Side-chain edits in a nanobody against a KTSC domain-containing protein

The surface covered by the binder consists of one face of a helix, a neighbouring strand and the loop that follows that strand. It belongs to a KTSC domain-containing protein from Bacillales, and the binder is a nanobody (VHH). All structures and binding effects are computed rather than measured, and may be mistaken.

Target sequence: MIYGTKLLETDTEIFIAALTKTPVYVWSLDSLGVYYQVNSGFIVKYTPDEVQIHPEQDSSMTKWYSRETNEFSIRF

Starting binder sequence: QLQLVESGGGLVQAGGSLRLSCTASGSVNIIGWFRQGPGKEREFVAVIELSKGTKYYVDSVKGRFTISRDNAKNTLYLQMNSLKSEDTAVYYCAALDNSGNRWFYWGKGTRVTVSS

The two are predicted to dock like this:
Amino acid sequence: MIYGTKLLETDTEIFIAALTKTPVYVWSLDSLGVYYQVNSGFIVKYTPDEVQIHPEQDSSMTKWYSRETNEFSIRF
Amino acid sequence: QLQLVESGGGLVQAGGSLRLSCTASGSVNIIGWFRQGPGKEREFVAVIELSKGTKYYVDSVKGRFTISRDNAKNTLYLQMNSLKSEDTAVYYCAALDNSGNRWFYWGKGTRVTVSS
Repeated sequence: MIYGTKLLETDTEIFIAALTKTPVYVWSLDSLGVYYQVNSGFIVKYTPDEVQIHPEQDSSMTKWYSRETNEFSIRF
Repeated sequence: QLQLVESGGGLVQAGGSLRLSCTASGSVNIIGWFRQGPGKEREFVAVIELSKGTKYYVDSVKGRFTISRDNAKNTLYLQMNSLKSEDTAVYYCAALDNSGNRWFYWGKGTRVTVSS
């Protein structure tokens, strides 16, 4: 495990977290830059603009999160 | 569909060296090596972001392993020196597909066994 409270800032960090099945937290930001929601799950897919998360709860629905309005971290 | 083929695995004595190769069937930017030892979870080993030349290594291999690329052959290498028994694993090449749907692609793996 690399770090307990680290933001995933680069495509390569996201790639590594995805392929090691590291649980990630998704921190959603409002227009004022204030966090309003936290989700958790595993990275399934990503693009330069979005990250697809499979929720940690036993849910069949994956969700896409914009990298512009969300931050992704690995926290313990 | 991106295809990744690993080679170069084998049996080697502790302290020895091996070079792994991964040939990709298409263009990639983020590509690297992961490994899974007996009874262990999959572990990041080394990754390169080709557009920037940035290389990432897990701490346990720094100074011993070197990731590199031959652009002319579309081949990724992992030079493994000073091998230890804890390096015993199946080594997988993995890459991000940069076209269409962005899938992670894996090779079939190549086995490395380091004997004491």

Numbering is sequential along each chain and follows no antibody scheme. In the starting model, binder Ile30, Phe34, Phe44, Val47, Tyr56 and Trp106 lie against the target helix, between Asp11 and Thr20. Binder Arg102 and Trp103 meet the target strand and loop, between Lys45 and Pro48, while binder Leu96 and Phe104 touch both helix and strand. Each variant is made from the running best, initially the starting design.

(1) The edit p.Asn101Trp replaces a binder residue that has no steady contact with the target. Predicted affinity is similar to that of the running best, and the edit is not kept. The tryptophan only grazes target Lys45, Tyr46 and Thr47, so it probably buries too little of its large ring to matter.

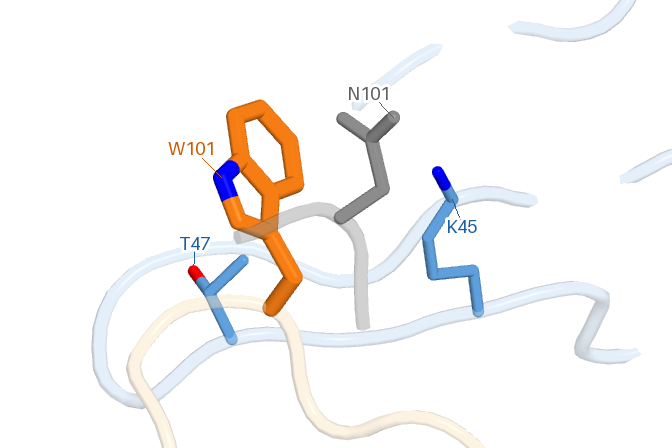
Binder edit p.Asn101Trp, with the old side chain in gray, the new one in orange, and target Lys45 and Thr47 in blue. Throughout, dashed lines are the polar contacts of just the one model drawn; a bond that most other predictions lack is treated as absent in the text.

(2) In p.Glu49Arg + p.Tyr56Asn, both original residues meet target Thr12, the glutamate through a hydrogen bond and the tyrosine through packing. The pair is a predicted loser for binding and is dropped. The variant cannot be placed reliably on the target, so its contacts are unknown. Lost aromatic packing or a poor fit of the long, positive arginine could each be responsible.

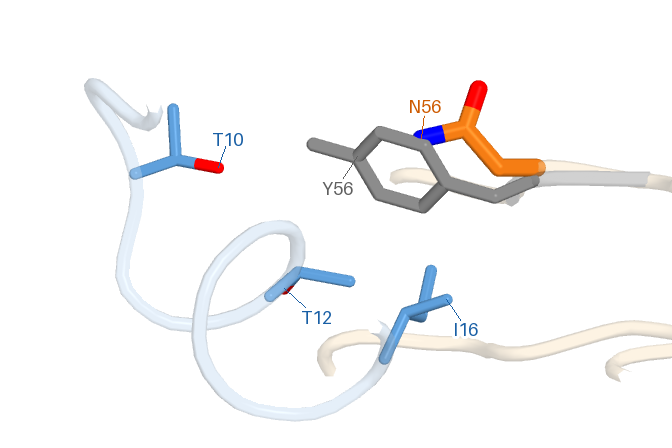
Binder edit p.Tyr56Asn, overlaid on the earlier design's pose, with target Thr10, Thr12 and Ile16.

(3) The edits p.Leu96Pro + p.Phe104Leu alter the two residues that span helix and strand. Binder Leu96 touches target Phe15 and Tyr46, and binder Phe104 sits among target Phe15, Ala18, Leu19, Val44, Lys45 and Tyr46. This variant is predicted to be a weaker binder than the running best and is discarded. No dependable pose emerges. Proline may distort the binder's backbone, and leucine may fill the pocket less completely than a flat ring.

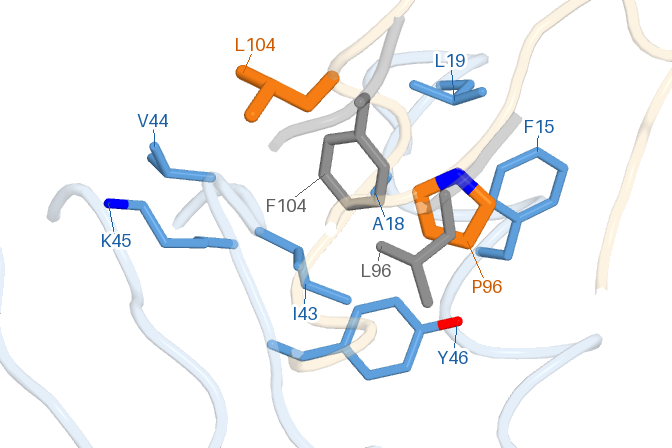
Binder edits p.Leu96Pro + p.Phe104Leu, overlaid on the earlier design's pose, with target Phe15, Ala18, Leu19, Val44 and Tyr46.

(4) The variant p.Ile30Trp + p.Arg102Tyr introduces two aromatic side chains. Binder Ile30 rests on target Asp11, Thr12 and Phe15, and binder Arg102 lies along target Tyr46, Thr47 and Pro48. Carrying these edits, the binder is expected to bind worse than the running best, which stays in place. The modelled complex is uncertain. Either ring could be too bulky or rigid for its site, but their effects cannot be separated.

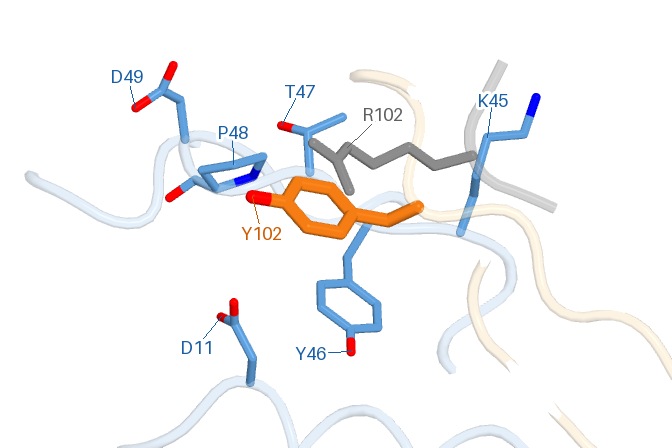
Binder edit p.Arg102Tyr, overlaid on the earlier design's pose, with target Asp11, Tyr46, Thr47 and Pro48.

(5) In p.Ala94Ile + p.Phe104Tyr, an alanine that just reaches target Phe15 and Leu19 is enlarged, and the ring between the target's helix and strand gains a hydroxyl. The computed effect on binding is negative, and neither edit is kept. There is no trustworthy pose to inspect. Both edits add bulk near the same two target residues, which makes crowding plausible.

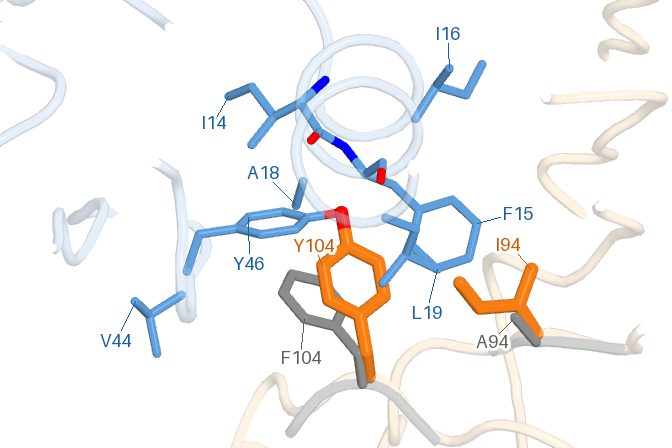
Binder edits p.Ala94Ile + p.Phe104Tyr, overlaid on the earlier design's pose, with target Phe15, Ala18, Leu19, Val44 and Tyr46.

(6) The edit p.Leu96Gln puts a polar amide in place of the leucine that touches target Phe15 and Tyr46. Predicted affinity is far higher than that of the running best, and this variant takes its place. Binder Gln96 keeps both packing contacts and adds a hydrogen bond to the backbone of target Tyr46, while binder Arg102 eases away from target Thr47. Glutamine probably suits the site because its carbon stem can lie against the aromatic rings while its tip satisfies a backbone group of the strand, which leucine cannot do.

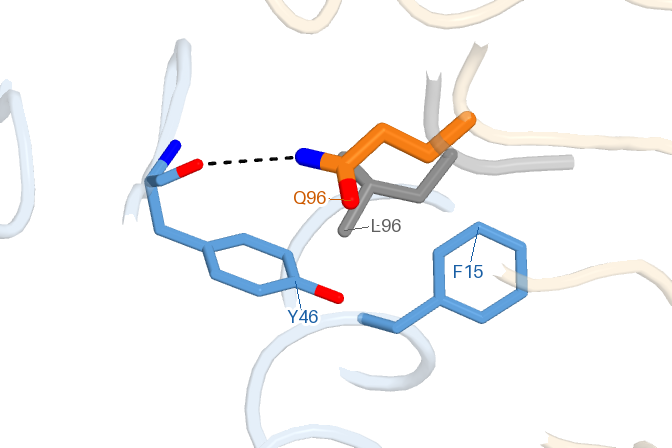
Binder edit p.Leu96Gln with target Phe15 and Tyr46.

(7) The edits p.Glu49Thr + p.Phe104His change a glutamate that now only brushes target Thr12 and the phenylalanine seated between target Phe15, Leu19 and Tyr46. The pair is a heavy loser in predicted binding and is set aside. The variant has no well-defined position on the target. Histidine is smaller and more polar than phenylalanine and may suit the largely nonpolar pocket poorly, although the threonine could also contribute.

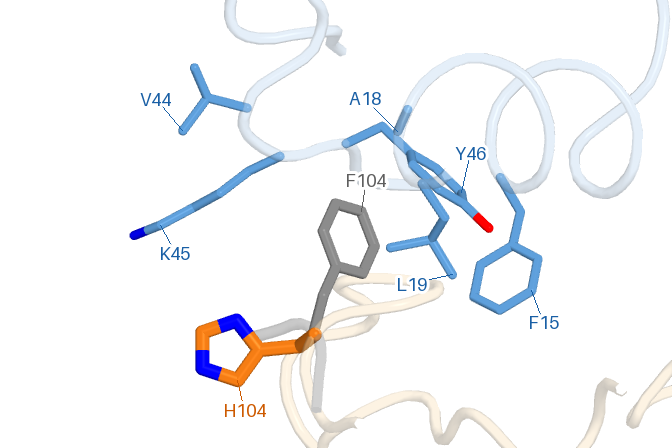
Binder edit p.Phe104His, overlaid on the earlier design's pose, with target Phe15, Ala18, Leu19, Val44, Lys45 and Tyr46.

(8) The edit p.Arg102Leu replaces an arginine in light contact with target Tyr46, Thr47 and Pro48. The variant is modelled as a weaker binder than the running best and is not carried forward. The leucine settles against target Thr47. That contact does not explain the decline, and it shows that closer local packing need not improve the prediction.

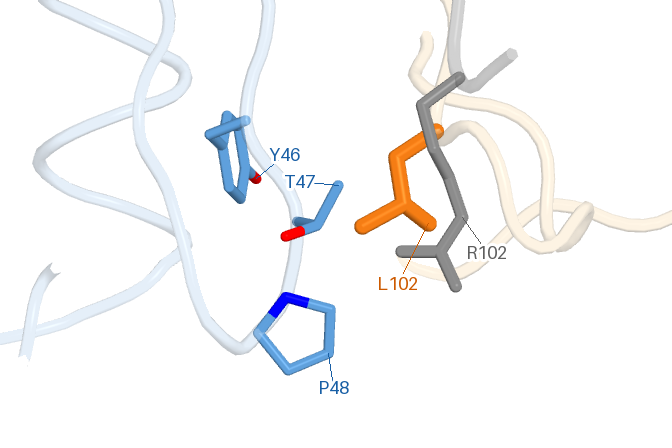
Binder edit p.Arg102Leu with target Tyr46, Thr47 and Pro48.

(9) The edit p.Phe104Tyr, now made alone, adds a hydroxyl to the ring surrounded by target Phe15, Ala18, Leu19, Val44, Lys45 and Tyr46. With it, the binder is predicted to bind far worse than the running best, so phenylalanine stays. No reliable complex is obtained, but here the loss belongs to a single edit. The pocket probably lacks either the room or a hydrogen-bond partner for the hydroxyl.

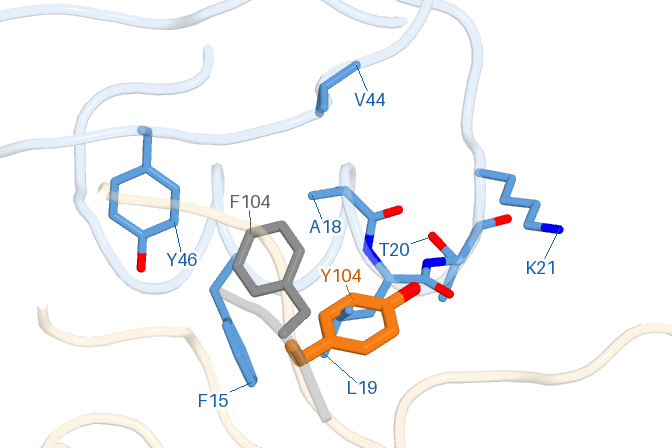
Binder edit p.Phe104Tyr, overlaid on the earlier design's pose, with target Phe15, Ala18, Leu19, Val44 and Tyr46.

(10) In p.Ile30Val + p.Gln96Met, the isoleucine on target Thr12 and Phe15 is shortened. Methionine replaces the glutamine that lies against target Phe15 and Tyr46 and bonds to the latter's backbone. The predicted effect on binding is strongly negative, and the running best is unchanged. The new contacts cannot be assigned with confidence. Methionine cannot reproduce the amide's hydrogen bond, which is a likely cost, and valine may also cover less of the helix.

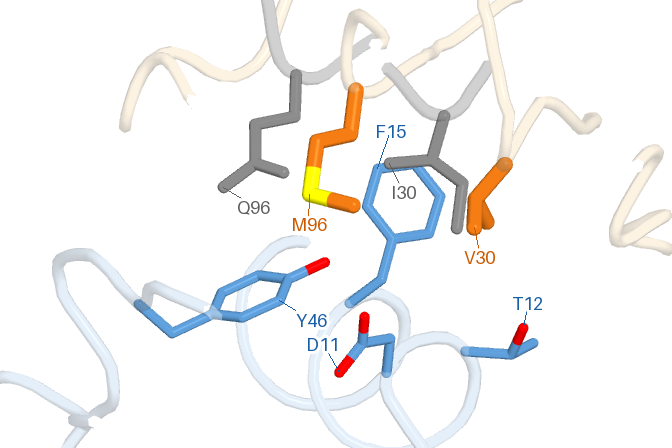
Binder edits p.Ile30Val + p.Gln96Met with target Asp11, Thr12, Phe15 and Tyr46.

(11) The variant p.Glu49Asp + p.Trp103Gln shortens the acid that skims target Thr12 and removes the indole resting on target Lys45. Computed affinity is higher than that of the running best, and both edits are carried forward. Binder Asp49 lies near the like charge of target Asp11, and binder Gln103 makes only slight contact with target Lys45. These contacts do not account for the gain, and neither edit can be credited alone.

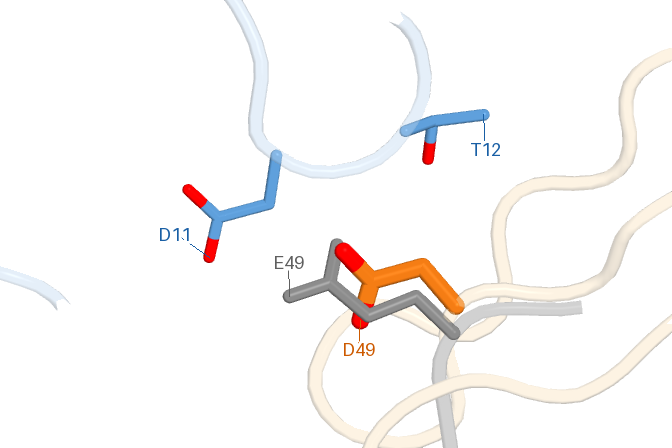
Binder edit p.Glu49Asp with target Asp11 and Thr12.

(12) The edit p.Phe104Glu substitutes an acid for the ring that bridges the target's helix and strand. It rates as a loser for predicted binding and is dropped. The glutamate still touches target Phe15, Leu19 and Tyr46 and forms a hydrogen bond to the last, but no longer packs against target Ala18, Val44 or Lys45. Elsewhere, binder Asp49 gains a hydrogen bond to target Thr12 and escapes the charge of target Asp11, which forms a salt bridge with binder Arg102. Binder Val47 leaves target Thr12, and binder Gln96 loses its bond to the target backbone. The new polar contacts apparently fail to repay the lost bond and the cost of a charge in a partly emptied pocket.

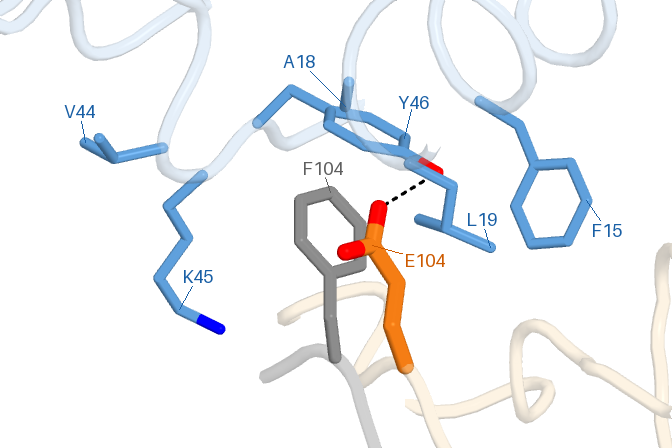
Binder edit p.Phe104Glu with target Phe15, Ala18, Leu19, Val44, Lys45 and Tyr46.

(13) The edits p.Ile30Leu + p.Arg102Val change the isoleucine on target Thr12 and Phe15 and the arginine that now lies on target Thr47 and Pro48. This variant is expected to be a much weaker binder than the running best and is discarded. The leucine touches target Asp11, Thr12 and Phe15, and the valine meets target Tyr46. Binder Asp49 is no longer close to target Asp11, but binder Gln96 loses its bond to the target backbone and binder Phe104 loses contact with target Val44. The edits may shift the binder enough to disturb these central interactions.

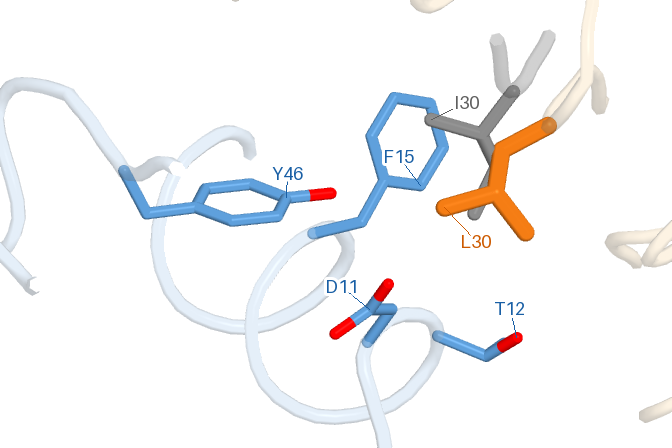
Binder edit p.Ile30Leu with target Asp11, Thr12, Phe15 and Tyr46.

(14) In p.Ile30Tyr + p.Asp49Arg, a ring replaces the isoleucine on target Thr12 and Phe15, and a positive charge replaces the acid near target Asp11. Carrying both, the binder is modelled to bind far worse than the running best, and neither is kept. The pose is too uncertain to show whether a salt bridge forms. Two larger side chains may crowd this end of the helix, outweighing any benefit from opposite charges.

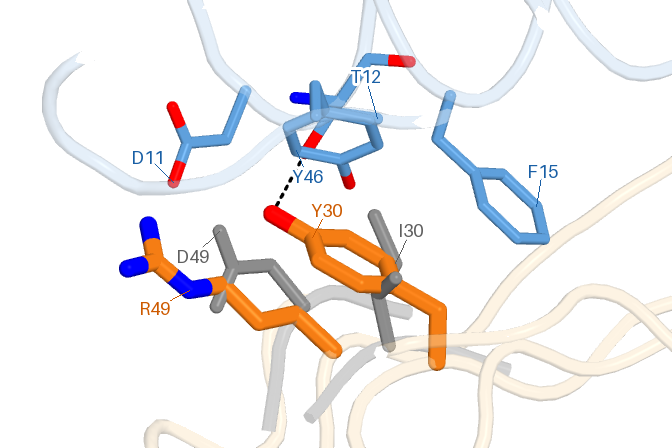
Binder edits p.Ile30Tyr + p.Asp49Arg with target Asp11, Thr12, Phe15 and Tyr46.

(15) The variant p.Ala94Trp + p.Gln96Met greatly enlarges the alanine at the edge of target Phe15 and Leu19. It also replaces the glutamine that touches target Phe15 and now bonds to both the backbone and the side chain of target Tyr46. The computed effect on binding is strongly negative, and the running best stands. No credible pose is found. Loss of the amide's hydrogen bonds and crowding by tryptophan are both reasonable explanations.

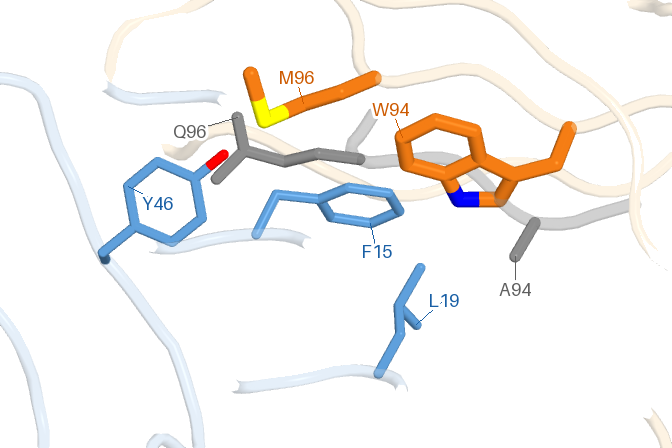
Binder edits p.Ala94Trp + p.Gln96Met with target Phe15, Leu19 and Tyr46.

(16) The edits p.Arg102Leu + p.Gln103Asp replace the arginine on target Thr47 and Pro48 and the glutamine that lightly touches target Lys45. Predicted affinity is higher, and the variant becomes the running best. Binder Leu102 rests on target Thr47, and binder Asp103 forms a salt bridge with target Lys45. Because p.Arg102Leu alone is unfavorable in variant 8, the salt bridge is the likelier source of the gain. The backgrounds differ, however, and the aspartate is never tested alone.

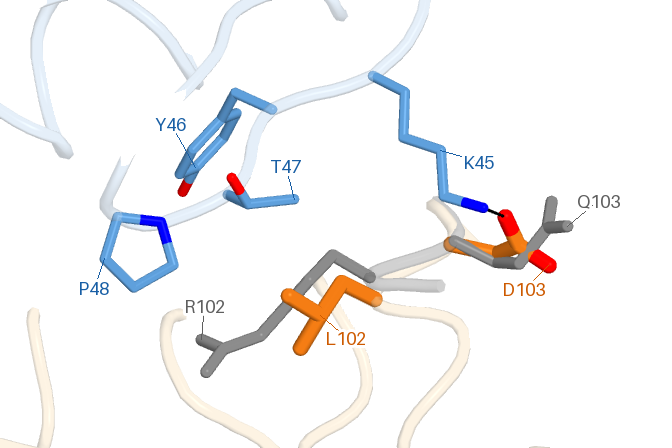
Binder edits p.Arg102Leu + p.Gln103Asp with target Lys45, Tyr46, Thr47 and Pro48.

The best design overall is variant 16, which differs from the start by p.Glu49Asp + p.Leu96Gln + p.Arg102Leu + p.Trp103Asp. It is predicted to bind far better than the starting design, and its interface is modelled with confidence.

Final binder sequence: QLQLVESGGGLVQAGGSLRLSCTASGSVNIIGWFRQGPGKEREFVAVIDLSKGTKYYVDSVKGRFTISRDNAKNTLYLQMNSLKSEDTAVYYCAAQDNSGNLDFYWGKGTRVTVSS

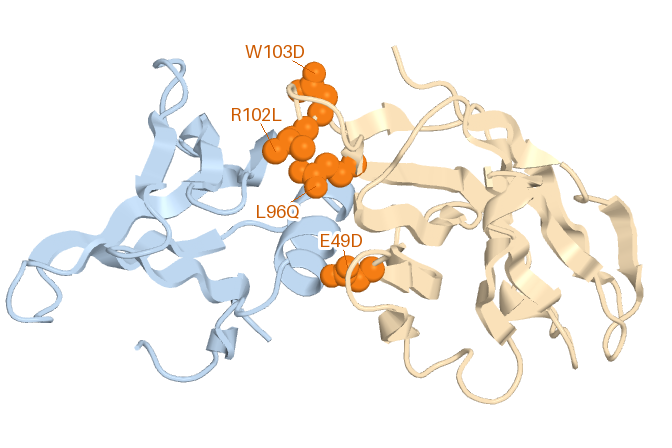
The whole final complex, with the target in pale blue, the binder in pale orange and the side chains that differ from the start as orange spheres.

Against this target, the predictions favor a nonpolar cover for the helix combined with well-placed polar contacts to the strand. Binder position 104 is best served by phenylalanine, which fills the pocket between the two. Position 96 favors glutamine, which packs against target Phe15 and Tyr46 while hydrogen bonding to the latter. Binder Ile30, Phe34, Phe44, Val47, Tyr56 and Trp106 cover the helix, although none is edited in isolation. At the rim, target Lys45 pairs with an acid at binder position 103 and forms a hydrogen bond with the backbone of binder Asn101. Binder Asp49 and Leu102 are supported only alongside their partner edits.

The predictions disfavor a hydroxyl or an acid at binder position 104, each unfavorable on its own. Paired edits give less direct evidence against replacing binder Ile30, enlarging binder Ala94, or placing arginine at position 49 or methionine at position 96. New contacts elsewhere appear to be a poor trade when they cost the seating of binder Phe104 or the bond between binder Gln96 and the target backbone.